# Swapping side chains on a minibinder for YffB

An arginine on a surface loop of YffB, a protein from Pseudomonadota, offers a binder both a positive tip for an acid and a long stem to lean against. Our 93-residue minibinder starts out draped around it.

Target sequence: MIKLVGLKNCDTCRKAKKWLEAEGFTYAFHDVRGDGLSAEDVSGWAAKLGWEALLNHRGTTWRGLSEEQKADVDEAKAIALIVESPALMKRPVFVSGNEVILGFKQDQMDALHALK

Starting binder: MKRYKLTIRGKGTNEDGVPYMKVKLKAYDENGELDESMTDTFIAYEESFDDALNNVFGDKEEEAYEEISDIIEAHFKDPSFGADSEVTFNIYV

Folding the sequences together gives this model.
């Protein structure tokens, strides 16, 4: 079972859903806007991926933050920002057991196939 | 000098009334050859088009990312850009 973490209205997430279905994966979709993000989940994903990889520091949501919010970001602050504003987390995120995969390019597709 | 060709077109709304636009992004390397790894076509939603850009650019090309993001956002906010509209930009890096 794959947990697909993303947004309902997100073309990258839509492409990922279609690919998972076509390749015969079982998955459940977690809509970060509707279902939220727990600090526990985000902390675990940050530990595996690196918080710098997980935080979207160049999107419109990030650019809208205050200078104080953007200053001196470390792992704890990044997790807190993401939990408060889930749009700051990069998407899609795929979770399977202890495996966490970020993004939807060929490298991520290969990594997902390796889990079969 | 690398170049990104950005085409935005066909502003509409999905079945939930959420606005979208169709976006084509083509990357050309210093030799003018298409770079498939930095090329994508996607449906942009205002809340999530950054996902597609992050997928294309990763942590690279900060200036191109910012310019492309600003252009896409501006066309969401442009009341004259509609279903029959199409515009193309070239971004050089």
């Amino acid at each position: 079972m794959i947990k697909l973490v993303g947004l309902k209205n997100c073309d990258t997430c839509r492409k990922a859903k279609k690919w998972l279905e076509a390749e015969g994966f079982t998955y459940a979709f977690h809509d970060v806007r509707g279902d939220g993000l727990s600090a526990e989940d985000v902390s675990g994903w940050a530990a595996k991926l690196g918080w710098e990889a997980l935080l979207n520091h160049r999107g419109t949501t990030w650019r809208g933050l205050s200078e104080e919010q953007k200053a001196d970001v470390d792992e704890a602050k990044a997790i807190a920002l993401i939990v408060e504003s889930p749009a700051l987390m990069k998407r899609p995120v795929f979770v399977s057991g202890n495996e966490v995969i970020l993004g939807f390019k060929q490298d991520q597709m290969d990594a997902l196939h390796a889990l079969k | 000098m690398k170049r990104y060709k950005l085409t935005i077109r066909g502003k509409g709304t999905n079945e939930d009334g959420v606005p979208y636009m169709k976006v084509k992004l083509k990357a050309y390397d210093e030799n003018g050859e298409l770079d498939e790894s930095m090329t994508d076509t996607f449906i942009a939603y205002e809340e999530s088009f950054d996902d597609a850009l992050n997928n294309v650019f990763g942590d690279k090309e900060e200036e191109a990312y910012e310019e492309i993001s600003d252009i896409i956002e501006a066309h969401f906010k442009d009341p004259s850009f509609g279903a029959d509209s199409e515009v193309t930009f070239n971004i050089y890096v």

All structures and binding outcomes here are model predictions, not laboratory measurements.

That arginine is the target's Arg58. Its Arg33, Arg63, Arg91 and several lysines add more positive charge, while its stretch from Asn9 to Thr12 offers hydrogen bonds. Each step makes swaps in the binder and is compared with the template, the best design so far.

## Asp50→Glu + Val56→Tyr

Should we consider this variant a downgrade from the starting design? No, it is a predicted upgrade and becomes the template.

In the binder's first helix, Glu50 rests against the target's Gly59 and hydrogen-bonds to the Thr60 backbone, just as aspartate did. Tyr56, like valine, only grazes the target's Lys105. Elsewhere, binder Tyr65 gains a hydrogen bond to the target's Asn56 as binder Asn54 loses one, and other contacts come and go. None of this clearly explains the gain.

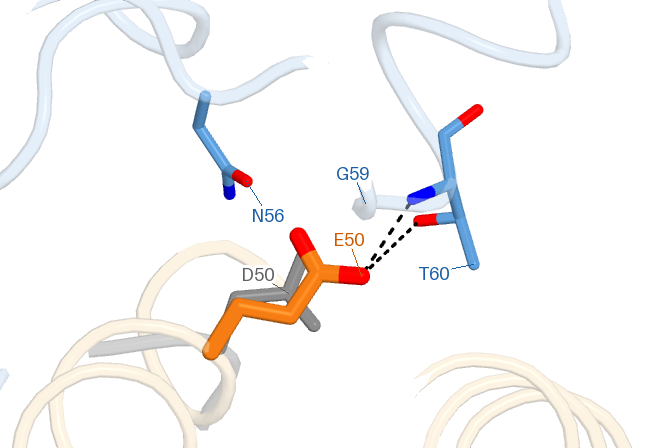
Asp50→Glu, with the old side chain in gray, the new one in orange, and the target's Asn56, Gly59 and Thr60 in blue. Dashes in these pictures mark polar contacts in a single prediction; the description keeps to bonds found in a majority of the models.

## Thr41→Ala + Tyr65→Thr

Does this pair compromise binding? Yes, predicted binding suffers.

Strand position 41 bonds to the target's Lys15 through its backbone, which alanine still does. In the second helix, Thr65 still touches the target's Arg58 but lacks tyrosine's hydrogen bond to Asn56. The shorter reach is a plausible cause, though neither swap is tested alone.

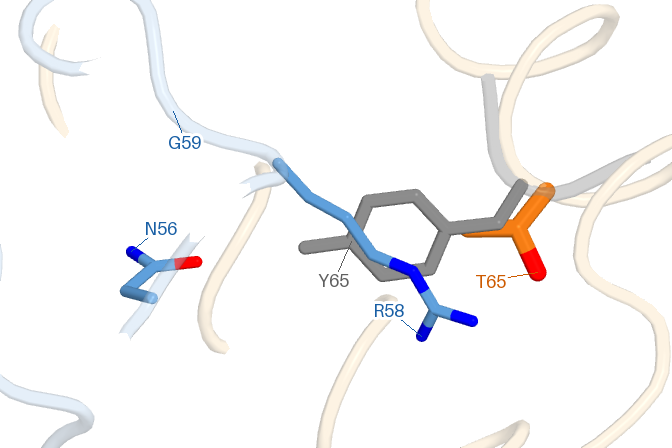
Tyr65→Thr beside the target's Asn56, Arg58 and Gly59.

## Phe42→Trp + Gly58→Ala

We need a binder at least as good as the template, so does this one clear the bar? No, it is predicted to fall short.

Trp42 lies against the target's Asp11, as phenylalanine did. The binder's loop residue Gly58 had a backbone hydrogen bond to the target's Arg58, which alanine loses. Glycine permits backbone shapes that other residues resist, and this loop may need one.

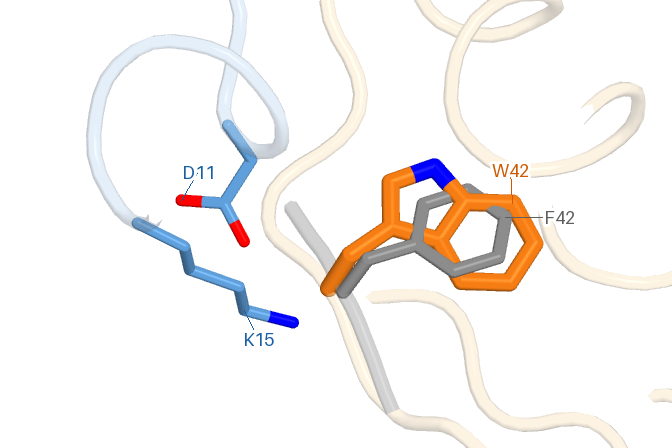
Phe42→Trp near the target's Asp11 and Lys15.

## Ile43→Thr + Glu62→Pro

Is this a downgrade from the template? Yes, the model ranks it lower.

On its strand, Thr43 keeps the backbone bond to the target's Asp11 but loses isoleucine's packing there. Pro62, in the second helix, gives up glutamate's contact with the target's Arg58. Binder Asn55 also lets go of the target's Phe104, so the cost may be spread across the interface.

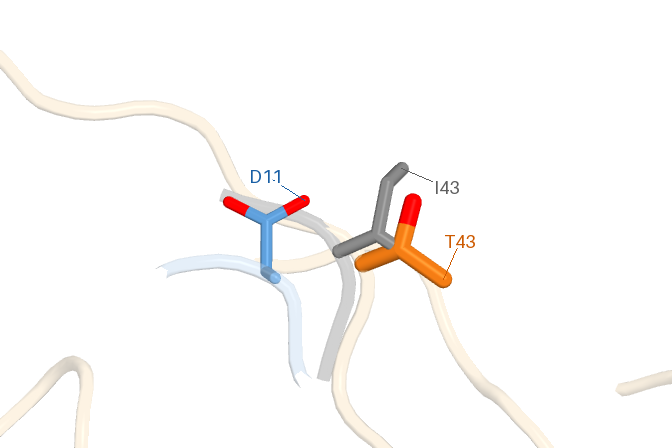
Ile43→Thr next to the target's Asp11.

## Asn14→Gln + Glu47→Lys

Do these swaps weaken binding? Yes, according to the prediction.

Gln14 preserves the hydrogen bond to the target's Asn9. In a binder loop, Glu47 lay against the target's Leu7 and formed a salt bridge with Arg33. Lysine still touches Arg33 but cannot pair with its charge, making this the likelier culprit.

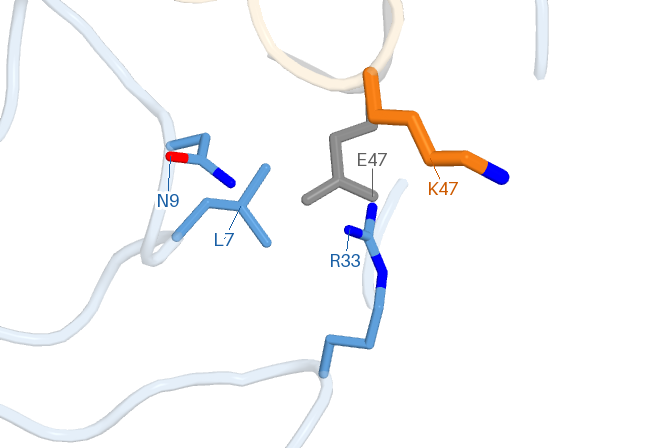
Glu47→Lys among the target's Leu7, Asn9 and Arg33.

## Glu47→Arg + Asp70→Thr

Does this variant at least match the template? No, its predicted binding is weaker.

Each swap removes an acid from a target arginine. Arg47 only brushes the target's Leu7 and Arg33, and Thr70, in the second helix, loses the salt bridge to Arg63. Binder Glu66 picks up a bridge to Arg63, apparently without making up the difference.

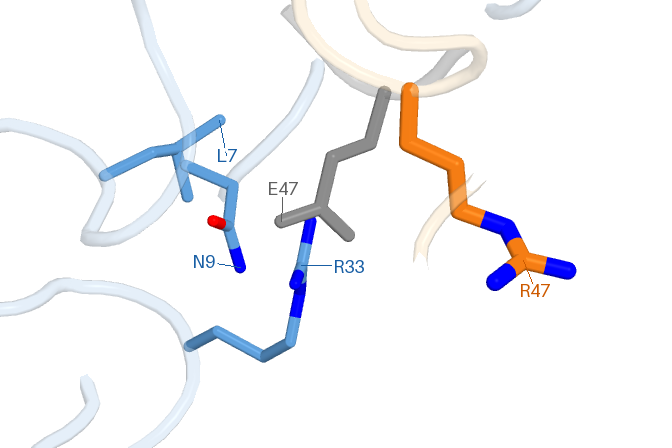
Glu47→Arg with the target's Leu7, Asn9 and Arg33.

## Glu47→Arg + Glu62→Ala

Should this pair count as a downgrade? Yes, and the predicted drop is large.

Here Arg47 sits close to the target's Arg33, positive against positive, and Ala62 hardly reaches the target's Arg58. The binder's bonds to the target's Thr12 and Asn56 also disappear. Repulsion plus lost packing could explain why this goes further than the previous step.

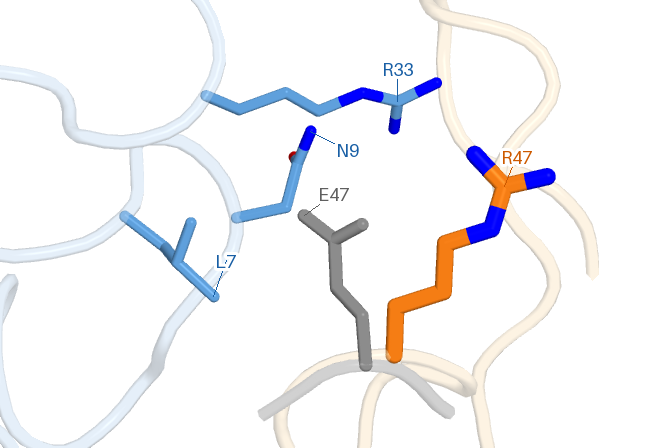
Glu47→Arg facing the target's Leu7, Asn9 and Arg33.

## Ile43→Thr + Ala52→Asp + Glu62→Pro + Glu73→Leu

Does this set compromise binding? It doesn't; predicted binding strengthens, and all four swaps enter the template.

In the first helix, Ala52 bonded to the target's Thr12 only through its backbone. Aspartate bonds to both the backbone and side chain of Thr12, despite the like charge of the target's nearby Asp11. Leu73 settles against the target's Thr60, where glutamate had no lasting contact. Thr43 now packs against Asp11 without the backbone bond, and Pro62 skims the target's Arg58.

Since Thr43 and Pro62 lost ground as a pair earlier, the benefit probably comes from Asp52, Leu73 or both.

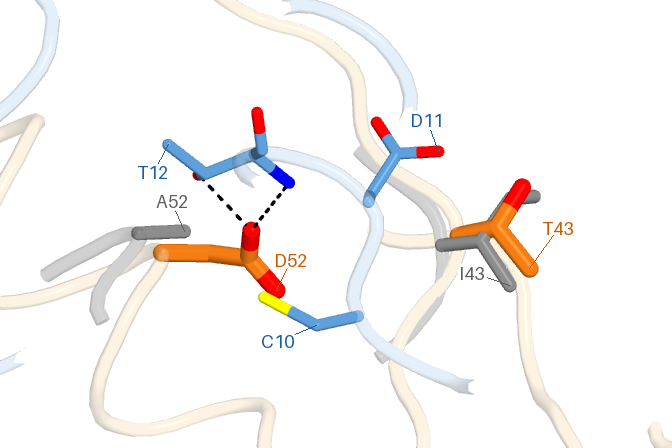
Ala52→Asp and Ile43→Thr around the target's Cys10, Asp11 and Thr12.

## Asp16→Gln + Glu66→Met

Can this variant hold its own against the new template? Yes, it is predicted to surpass it, and both swaps are carried forward.

Loop residue Gln16 gives up a salt bridge to the target's Lys8 and only grazes Asn9. In the second helix, Glu66 leaned on the target's Arg63, while methionine lies against both Arg58 and Arg63. A flexible, nonpolar side chain suits arginine stems, which may outweigh the lost bridge.

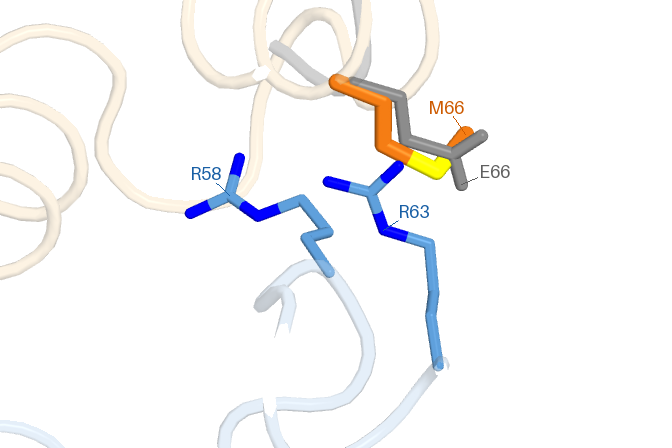
Glu66→Met with the target's Arg58 and Arg63.

## Glu47→Lys + Ser48→Asn + Phe57→Met + Asp59→Glu

Are these swaps a downgrade? Yes, a severe one in the prediction.

The model cannot place this binder reliably, so only the old contacts can guide us. Binder Glu47 paired with the target's Arg33, Ser48 bonded to the Asn9 backbone, Asp59 paired with Lys90, and Phe57 brushed Arg58. The charge reversal at 47 is a familiar suspect, but the others may contribute.

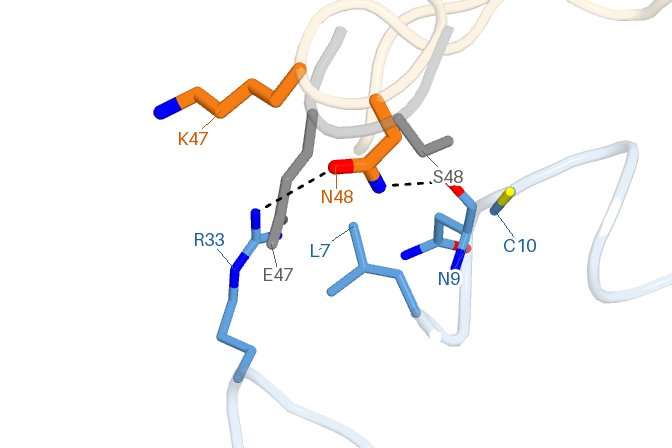
Ser48→Asn and Glu47→Lys near the target's Leu7, Asn9, Cys10 and Arg33.

## Ser48→Met + Asp52→Gln

Does binding suffer with this pair? Yes, the predicted loss is large, and no dependable placement emerges.

Binder Ser48 nestled against the target's Cys10 while bonding to the Asn9 backbone, and Asp52 held the target's Thr12. Methionine has no hydroxyl, and glutamine is longer and uncharged. This patch may have room only for short polar groups.

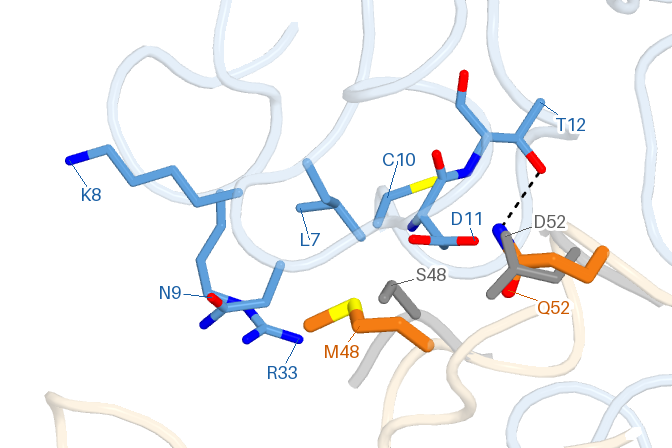
Ser48→Met and Asp52→Gln along the target's Leu7 to Thr12, with Arg33.

## Asn14→Asp + Thr41→Ala + Glu47→Lys + Asn55→Met

Is this design at least the template's equal? No, it is predicted to fall far short, and its position on the target is uncertain.

Binder positions 14 and 41 bonded to the target's Asn9 and Lys15, and Glu47 again loses its charge match. Asn55, in the first helix, touched the target's Thr12 and Phe104 and bonded to the Phe104 backbone, a job methionine's side chain is ill suited for. We cannot divide the blame.

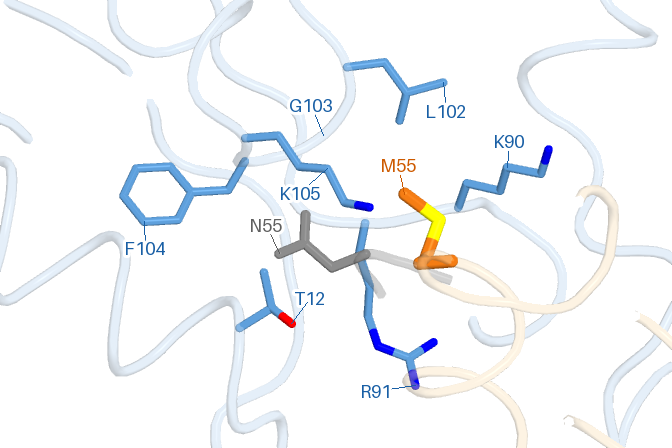
Asn55→Met amid the target's Thr12, Lys90, Arg91, Phe104 and neighbors.

## Tyr45→Phe + Met66→Tyr

Would you call this a downgrade? The model does, by a wide margin.

Phe45 keeps its loop's contact with the target's Asn9. Tyr66 touches the target's Arg58 but loses Arg63, while binder Pro62 leaves Arg58 and Tyr65 drops its bond to the target's Asn56. A rigid ring may unsettle the helix where methionine could bend to fit.

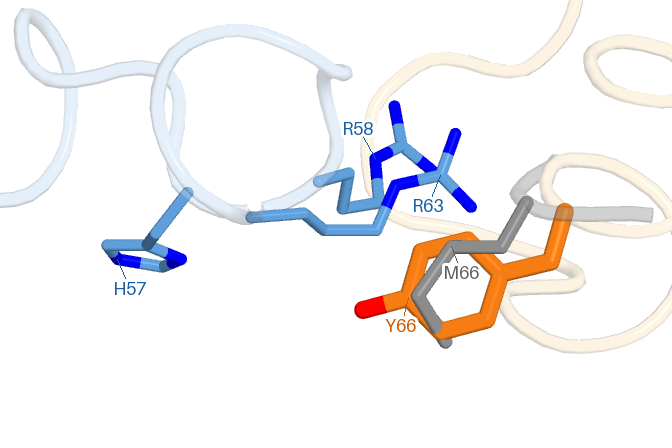
Met66→Tyr by the target's His57, Arg58 and Arg63.

## Asp51→Trp + Asp52→Gln + Gly58→Tyr + Asp70→Gln

Do these changes compromise binding? Yes, predicted binding falls sharply, and the model settles on no trustworthy arrangement.

Binder Asp51 sat against the target's Cys10 and paired with Arg91, Asp52 held Thr12, and Asp70 paired with Arg63. Removing these acids while adding bulk at 51 and at the loop glycine could spoil both charge and fit.

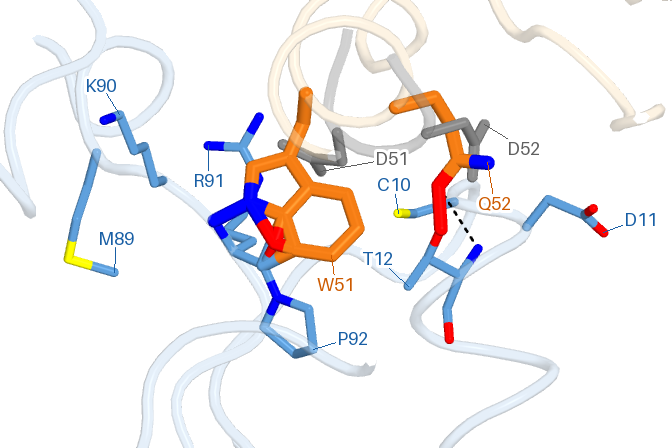
Asp51→Trp and Asp52→Gln with the target's Cys10 to Thr12 and Met89 to Pro92.

## Glu47→Met + Glu50→Lys + Asn55→Phe + Tyr65→Arg

Does this variant clear the template's bar? No, it ranks far below in the prediction, without a reliable docking position.

The replaced side chains had polar partners on the target: Arg33, the Thr60 and Phe104 backbones, and Asn56, respectively. The swaps also make the binder more positive against an arginine-rich surface, which probably adds to the harm.

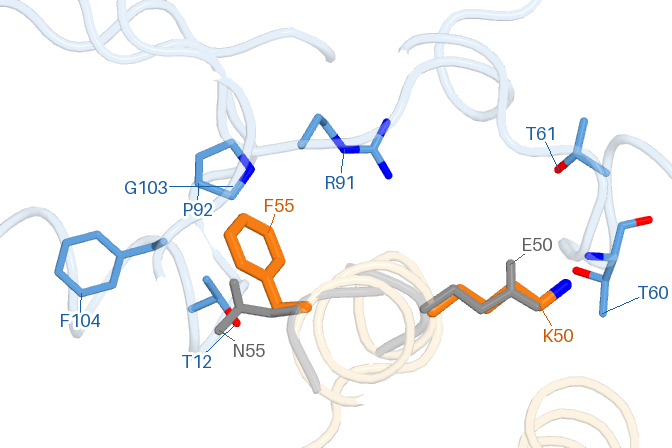
Asn55→Phe and Glu50→Lys, overlaid on the earlier design's pose, near the target's Thr12, Thr60, Arg91 and Phe104.

## Phe42→Tyr + Thr43→Gln + Asp59→Asn + Met66→Phe

Is this set a downgrade from the template? Yes, a large predicted one.

Tyr42 loosens on the target's Asp11, although Gln43 both packs against and backbone-bonds to it. Asn59 trades the salt bridge with the target's Lys90 for a hydrogen bond, and binder Asp40 loses its bridge to Lys15. Phe66 repeats tyrosine's pattern: the target's Arg63 slips away, as do the contacts of binder Pro62 and the Tyr65 hydrogen bond. The repetition suggests that rings fit poorly here.

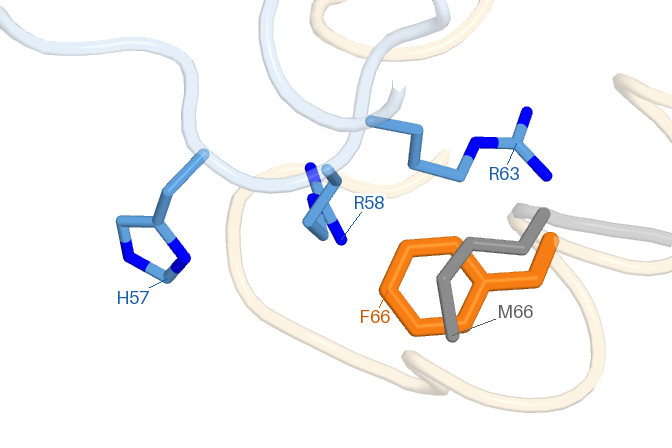
Met66→Phe by the target's His57, Arg58 and Arg63.

## What YffB wants from a binder

The best design carries Asp16→Gln + Ile43→Thr + Asp50→Glu + Ala52→Asp + Val56→Tyr + Glu62→Pro + Glu66→Met + Glu73→Leu. It is predicted to bind far better than the start, with a confidently modelled interface.

Final binder: MKRYKLTIRGKGTNEQGVPYMKVKLKAYDENGELDESMTDTFTAYEESFEDDLNNYFGDKEPEAYMEISDIILAHFKDPSFGADSEVTFNIYV

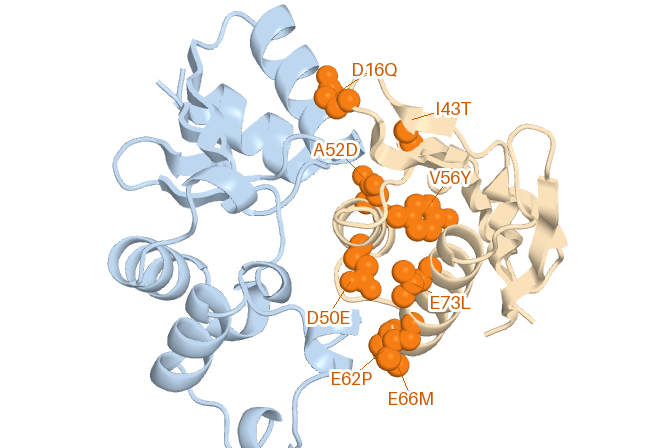
The final complex, with the target in pale blue, the binder in pale orange, and side chains that differ from the start as orange spheres.

Because swaps came in groups, the lessons for single positions are inferences. The predictions favor acids facing the target's positive charges: binder Glu47 at Arg33, Asp51 at Arg91, Asp59 at Lys90, Asp70 at Arg63 and Asp40 at Lys15.

They also favor polar side chains that can reach the target's backbone: binder Ser48 at Asn9, Glu50 at Thr60, Asp52 at Thr12 and Asn55 at Phe104. Around the target's Arg58, they favor a glycine in the binder's loop, Tyr65 reaching on to the target's Asn56, and a flexible Met66 that also covers Arg63.

The predictions argue against positive charge at binder position 47, rings at 66, larger side chains at 48 and 52, and nonpolar replacements for Asn55.